Nanobody mutations at a helical site on flagellar protein FliT

An aspartate set among hydrophobic side chains was the most distinctive residue of this largely helical site on flagellar protein FliT from Oxalobacteraceae. All structures and binding outcomes here were computed, with no experimental measurements behind them.

Target sequence: MTSSDVIALYEHIAGLSSQMLAAARANDWASLSMLEQECAEHSRAVESNPLPPLSGADRMRKIALITQILATDRQITEITEPWMARLAEINQRTAAPQELAAH

Starting nanobody: EVQLLESGGGEVQPGGSLRLSCAASGFDIILSGMSWYRQAPGKQREWVSTIKLFRPPRYAESVKGRFTISRDNAKNTLYLQMSSLRAEDTAVYYCAKEKGLFTEPSESNVDYWGQGTLVTVKP

In silico complex, binder last:
């Protein structure tokens, strides 16, 4: 992987995270699930490869993207955490699997 | 080269606290699910906790409310804050890198394991 490949990966994840936040705010759990799968597909590209060290402007860009991704992550989690807790509660009250889609 | 180096294990009394650290190199921990597993003597290794992007941290039922997983992305380090420790928490604790961002926590989905750090809760 090159430095520009690393930046492109982080830019792509940042873009997907913004779409995920929009989906979460709209209670569009199907789109959220699809976007999570898309993030997973792109992250597999780095599973076996060491990431190159970055310097200068590329390093600063990476830090900015990580900061953006983490801020977006917090917002998504704040929206989805109550739904995750509700689904776990529903599964506890029944012996059989229930519909996993949130309301 | 991926490396995971655990530290912070030791002996504590029941009710005590420890903080485990896992310094990661060769990859950015934000791009992976990161997990803690533990193996008590004579037992199978069991999942303890997972942190990954876009989802709340998850915990095994036996540690909920007592353990907190966190990470410091600037230091590329994973943490497990353990509180209210019990004898049953005695185990070797392993840091684990899962495959990908959204891989479900499972031993079959672990890419890399640390060497482990021993936690002993004395009776």
């Amino acid at each position: 992987m090159t430095s520009s490949d690393v930046i492109a990966l982080y830019e792509h994840i940042a873009g997907l995270s913004s779409q995920m936040l929009a989906a979460a705010r709209a209670n569009d759990w199907a789109s959220l699930s699809m976007l999570e799968q898309e993030c997973a597909e792109h992250s597999r590209a780095v599973e076996s490869n060491p990431l190159p060290p970055l310097s200068g402007a590329d390093r600063m860009r990476k830090i900015a993207l990580i900061t953006q991704i983490l801020a977006t992550d917090r917002q998504i989690t704040e929206i989805t955490e109550p739904w995750m807790a509700r689904l776990a509660e529903i599964n506890q009250r029944t012996a059989a699997p229930q519909e996993l889609a949130a309301h | 080269e991926v490396q995971l180096l655990e530290s912070g294990g030791g002996e504590v009394q029941p009710g005590g606290s420890l903080r485990l650290s896992c310094a990661a190199s060769g990859f950015d921990i934000i791009l992976s699910g990161m997990s803690w597993y533990r193996q008590a003597p004579g037992k199978q290794r069991e999942w303890v906790s997972t942190i990954k992007l876009f989802r709340p941290p998850r915990y095994a039922e036996s540690v909920k409310g007592r353990f907190t997983i966190s990470r410091d992305n600037a230091k590329n380090t994973l943490y497990l804050q353990m509180s209210s420790l019990r004898a049953e928490d005695t185990a070797v604790y392993y840091c684990a890198k899962e495959k990908g961002l959204f891989t479900e926590p499972s031993e079959s989905n672990v890419d890399y394991w640390g060497q482990g750090t021993l936690v002993t809760v004395k009776p």

In the starting model, that aspartate, target D73, met the binder's CDR2 loop alongside target I69 and I76. CDR1 lay against target Y10, and CDR3 ran along the target helix bearing E36, C39, A40 and E47. Each mutant was made from, and compared with, the best design so far, called the reference. All mutations were in the binder.

Mutant 1. D28T in CDR1 was combined with F54V in CDR2. D28 had hydrogen-bonded to target Y10, rested against L51 and formed a salt bridge with K62. F54 had nestled among target S17, M20, I69, D73 and I76, its backbone hydrogen-bonding to D73. The mutant was predicted to bind far worse. It could not be placed reliably on the target. Loss of the charge, the ring or both may have been responsible.

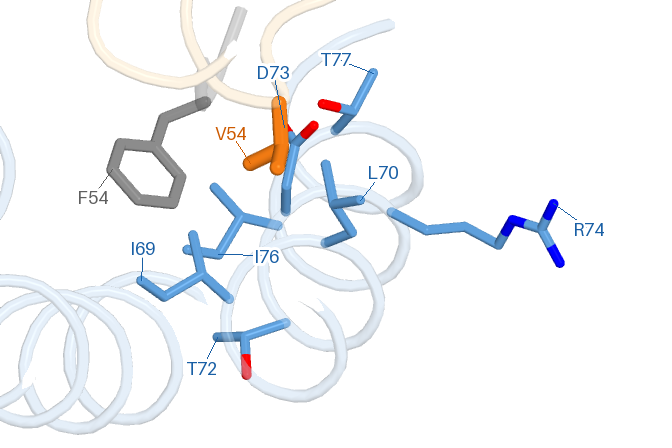
F54V laid onto the reference pose, with the old side chain gray, the new one orange and target residues, including I69, D73 and I76, blue. Each close-up shows one of several predicted models, with close polar atoms joined by dashes; a bond that most other predictions lack is treated as absent in the text.

Mutant 2. L53S in CDR2 came with K99N in CDR3. L53 had lain against target I69 and D73, while K99 had only grazed target E47. After these mutations, the predicted affinity was lower. No dependable binding geometry emerged. Serine may have left I69 without a hydrophobic partner, although the effect of K99N could not be separated.

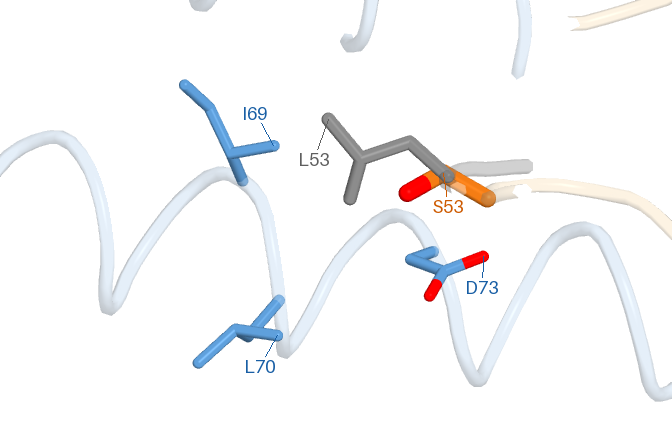
L53S with target I69, L70 and D73.

Mutant 3. F54M alone put a flexible side chain in place of the ring that had contacted target S17, M20, I69, D73 and I76. Modelled binding deteriorated sharply, and the binder's position became uncertain. Since methionine is also nonpolar, the pocket probably required something of phenylalanine's flat, rigid shape as well as its hydrophobicity.

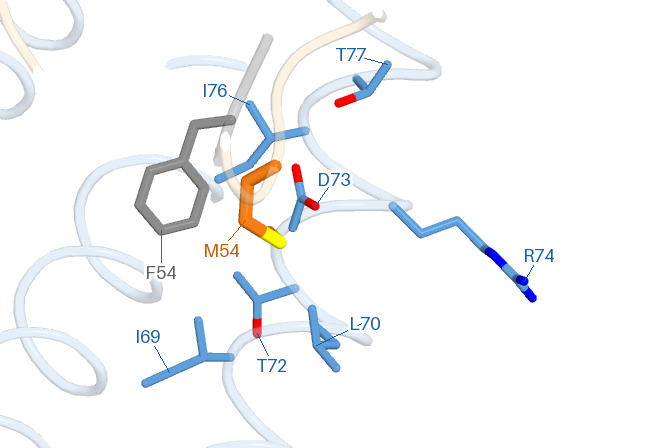
F54M laid onto the reference pose, near target I69, D73 and I76.

Mutant 4. G26L added a side chain in CDR1, where glycine had only brushed target P50 and L51. The mutant was predicted to bind about equally and was not kept. Leucine made the same marginal contact, and binder I30 lost its packing against target I66. The position seemed too peripheral for extra bulk to help.

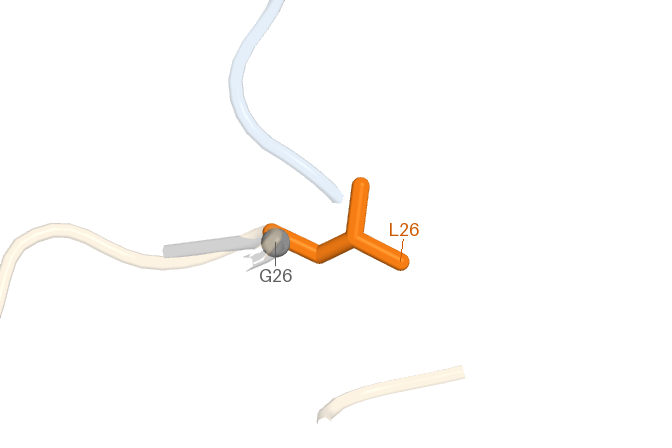
G26L, with no target residue close enough to be drawn.

Mutant 5. K99H and D111S altered charged residues in CDR3. K99 had scarcely reached target E47, and D111 had held a like charge near that same glutamate. After these mutations, the computed affinity was about the same, so the starting design remained the reference. H99 still only grazed E47, S111 had no lasting target contact, and binder I30 lost touch with target I66. Either the repulsion mattered little or its relief was offset.

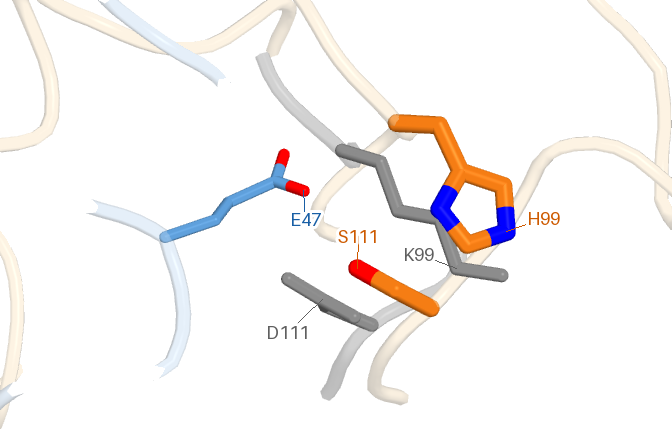
K99H and D111S with target E47.

Mutant 6. F102Y added a hydroxyl to the CDR3 ring that had rested on target E36, C39 and A40. Predicted binding improved, and this mutant became the reference. Y102 packed only against E36, while binder F54 gained contact with target C39 and binder I30 lost contact with target I66. A more polar ring may have suited the surface near E36 and let F54 settle differently, but no new hydrogen bond appeared to explain the gain.

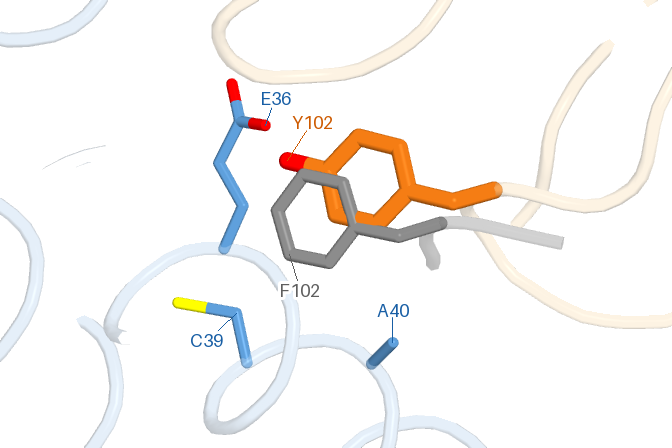
F102Y with target E36, C39 and A40.

Mutant 7. L53E was paired with G100L in CDR3. L53 had contacted target I69 and D73, and in the new reference G100 had only skimmed target E47. The mutant was predicted to bind far worse, with no reliable placement. Glutamate would have brought a negative charge beside D73, and leucine could have crowded the target helix or restricted the loop. Either could have accounted for the loss.

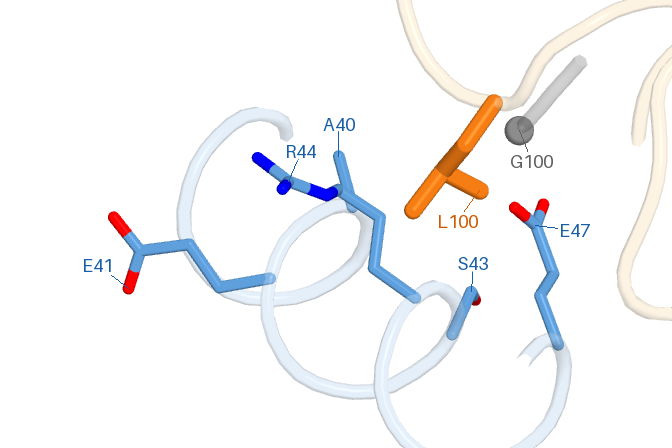
G100L laid onto the reference pose, near target S43, R44 and E47.

Mutant 8. R55S replaced the CDR2 arginine that had formed a salt bridge with target E36. After this mutation, the expected affinity was lower. Serine made no persistent contact with the target. As this was the only mutation, the result suggested that a long, positively charged side chain reaching E36 contributed to the interface.

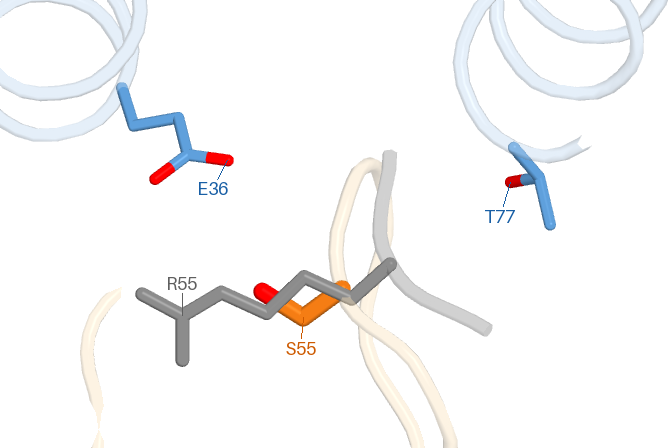
R55S with target E36 and T77.

Mutant 9. F54N was combined with E104N in CDR3. By this stage F54 had contacted target I13 and C39 as well as S17, M20, I69, D73 and I76, whereas E104 had no regular partner on the target. Computed binding deteriorated greatly, and the model gave no trustworthy arrangement. A small polar amide in a largely nonpolar pocket was the likelier cause, though E104N was not tested separately.

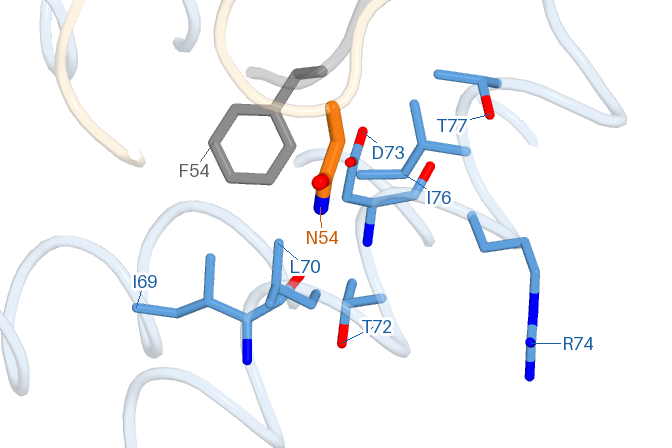
F54N laid onto the reference pose, near target I69, D73 and I76.

Mutant 10. P56Y and P105I replaced prolines in CDR2 and CDR3. P56 had leaned on target E81, and P105 had just brushed target A102. The mutant was predicted to bind worse. Y56 packed against target T77, E81 and M84 and hydrogen-bonded to the backbone of T80 and E81. However, I105 had no stable contact, and binder R71 lost the salt bridge to target D73 that it made in the reference. That loss, or looser loops without the prolines, may have outweighed the added contacts.

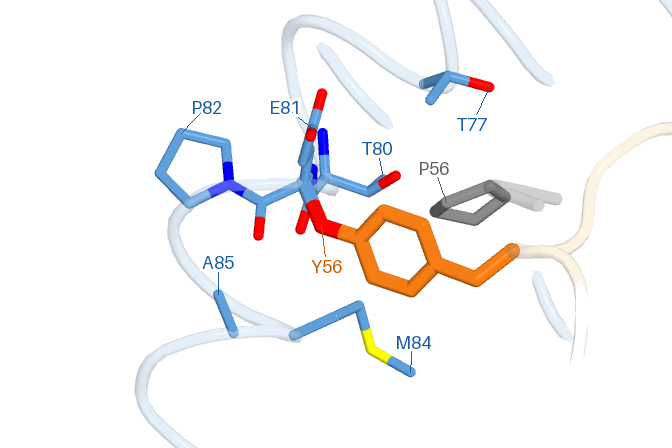
P56Y with target T77, T80, E81 and M84.

Mutant 11. K52S in CDR2 came with S108D in CDR3. Neither original residue had been in steady contact with the target. After these mutations, the predicted affinity was much higher, and this mutant, still carrying F102Y, became the reference. Neither new residue engaged the target, but binder R55 now packed against target E36 in addition to forming its salt bridge. The contacts did not explain so large a gain. An indirect effect on loop shape or charge balance was possible, and neither mutation could be credited alone.

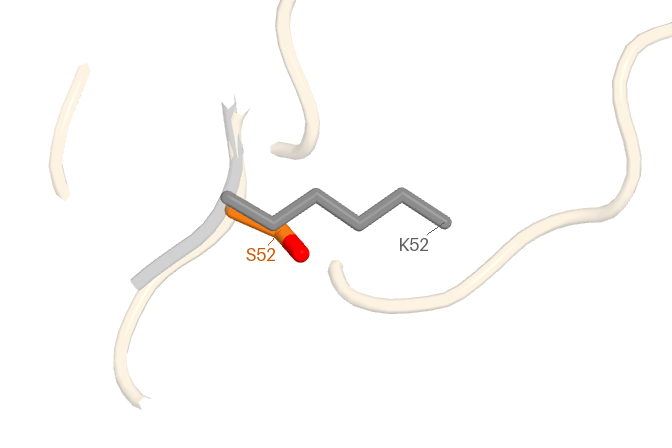
K52S, with no target residue close enough to be drawn.

Mutant 12. D28T was paired with L101V in CDR3. D28 had engaged target Y10, L51 and K62, and L101 had lain against target C39 and A40. Modelled binding deteriorated severely, leaving no well-defined complex. Threonine could not have kept the salt bridge to K62, and valine may have been too short to reach the helix. D28T had also featured in mutant 1, but its own cost was not isolated in either case.

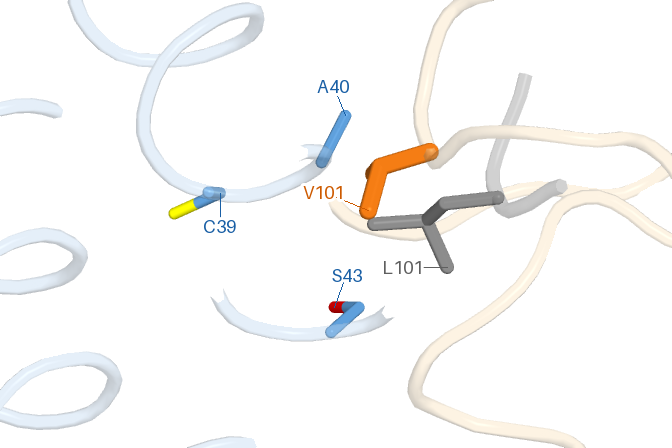
L101V with target C39, A40 and S43.

Mutant 13. F54W enlarged the ring that had sat among target I13, S17, M20, C39, I69, D73 and I76. The mutant was predicted to bind far worse. Tryptophan stayed in the pocket and kept the backbone hydrogen bond to D73, but it lost contact with I69, and binder R55 no longer packed against target E36. The larger ring probably fitted awkwardly and disturbed its neighbour in the loop.

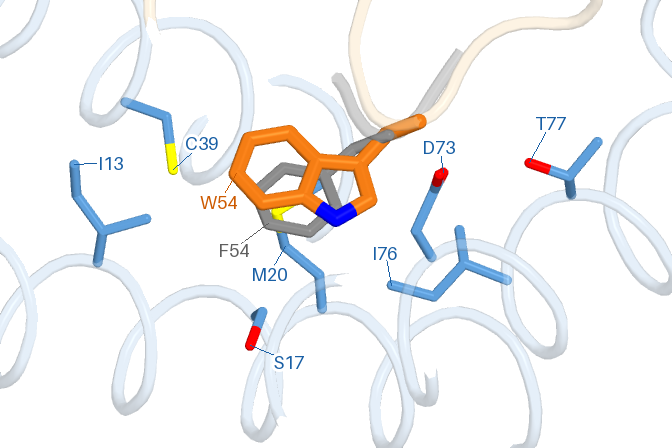
F54W with target I13, S17, M20, C39, D73 and I76.

Mutant 14. Y102D put a short acidic side chain in place of the ring that had covered target E36 and A40 in the current reference. After this mutation, the computed affinity was much lower. D102 formed a salt bridge with target R44, and binder L101 gained contact with target S43, but the ring's packing was gone. The new charge pair apparently could not replace an aromatic surface.

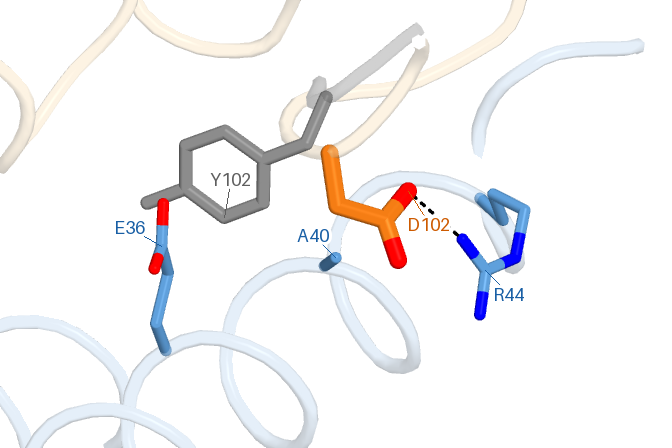
Y102D with target E36, A40 and R44.

Mutant 15. L53I changed the branching of the side chain that had rested against target I69 and D73. Predicted binding remained comparable, and leucine was retained. Isoleucine touched the same residues, which suggested that this position tolerated a different shape when size and hydrophobicity were preserved.

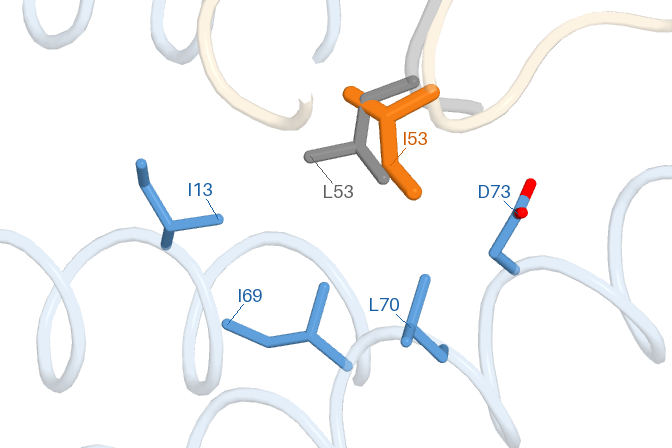
L53I with target I13, I69, L70 and D73.

Mutant 16. F54S placed a small polar residue where phenylalanine had filled the pocket lined by target I13, S17, M20, C39, I69, D73 and I76. The mutant was predicted to bind far worse. It found no convincing position on the target. Serine presumably left the pocket unfilled, consistent with the need for a close fit suggested by the other replacements.

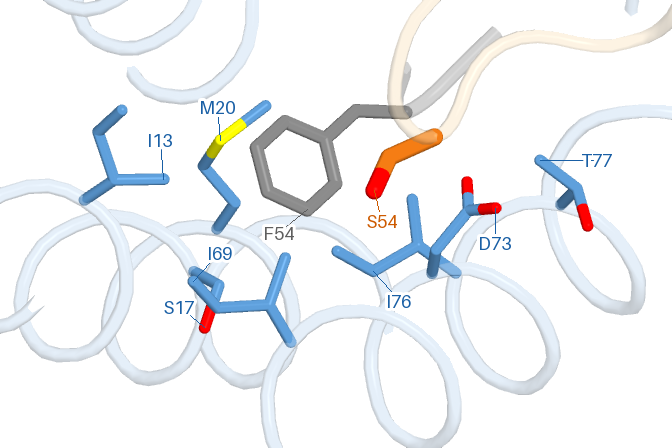
F54S laid onto the reference pose, near target I13, S17, M20, I69, D73 and I76.

The best design overall was mutant 11, which carried K52S, F102Y and S108D and was predicted to bind far better than the starting nanobody.

Final nanobody: EVQLLESGGGEVQPGGSLRLSCAASGFDIILSGMSWYRQAPGKQREWVSTISLFRPPRYAESVKGRFTISRDNAKNTLYLQMSSLRAEDTAVYYCAKEKGLYTEPSEDNVDYWGQGTLVTVKP

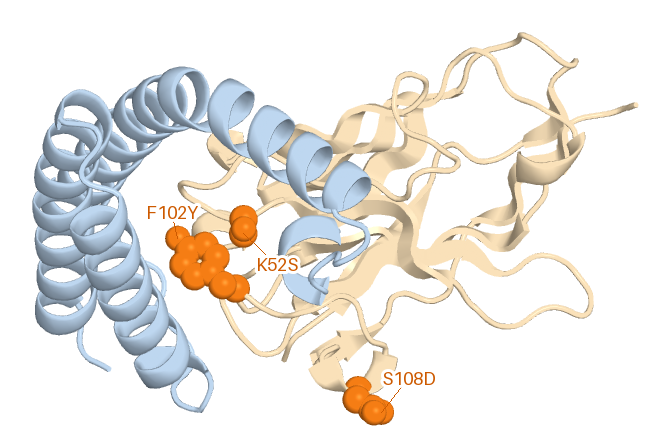
The whole final complex, with the target pale blue, the binder pale orange and the side chains that differ from the start shown as orange spheres.

Above all, the predictions favored phenylalanine at binder position 54, seated in the pocket around target I13, M20, I69 and I76 with its backbone hydrogen-bonded to D73. Beside it they favored leucine or isoleucine at 53 against target I69, and arginine at 55 paired with target E36. At binder position 102 they favored an aromatic ring over target E36 and A40, with tyrosine ahead of phenylalanine. Binder S52 and D108 were favored as a pair, although neither had a steady target contact.

The final model also retained binder D28 against target Y10 and K62, binder I30 and L31 against target Y10, and binder L101 against target C39 and A40, while framework R71 paired with target D73. None of these positions was mutated alone, so their requirements were less certain.

The predictions argued against a smaller, more flexible, polar or larger side chain at 54, against losing the arginine at 55, and against aspartate at 102. With evidence only from paired mutations, they also cautioned against polar residues at 53 and against D28T, G100L, L101V and the combination of P56Y with P105I. New hydrogen bonds or salt bridges did not improve predicted binding where they came at the expense of established contacts around target E36 and D73.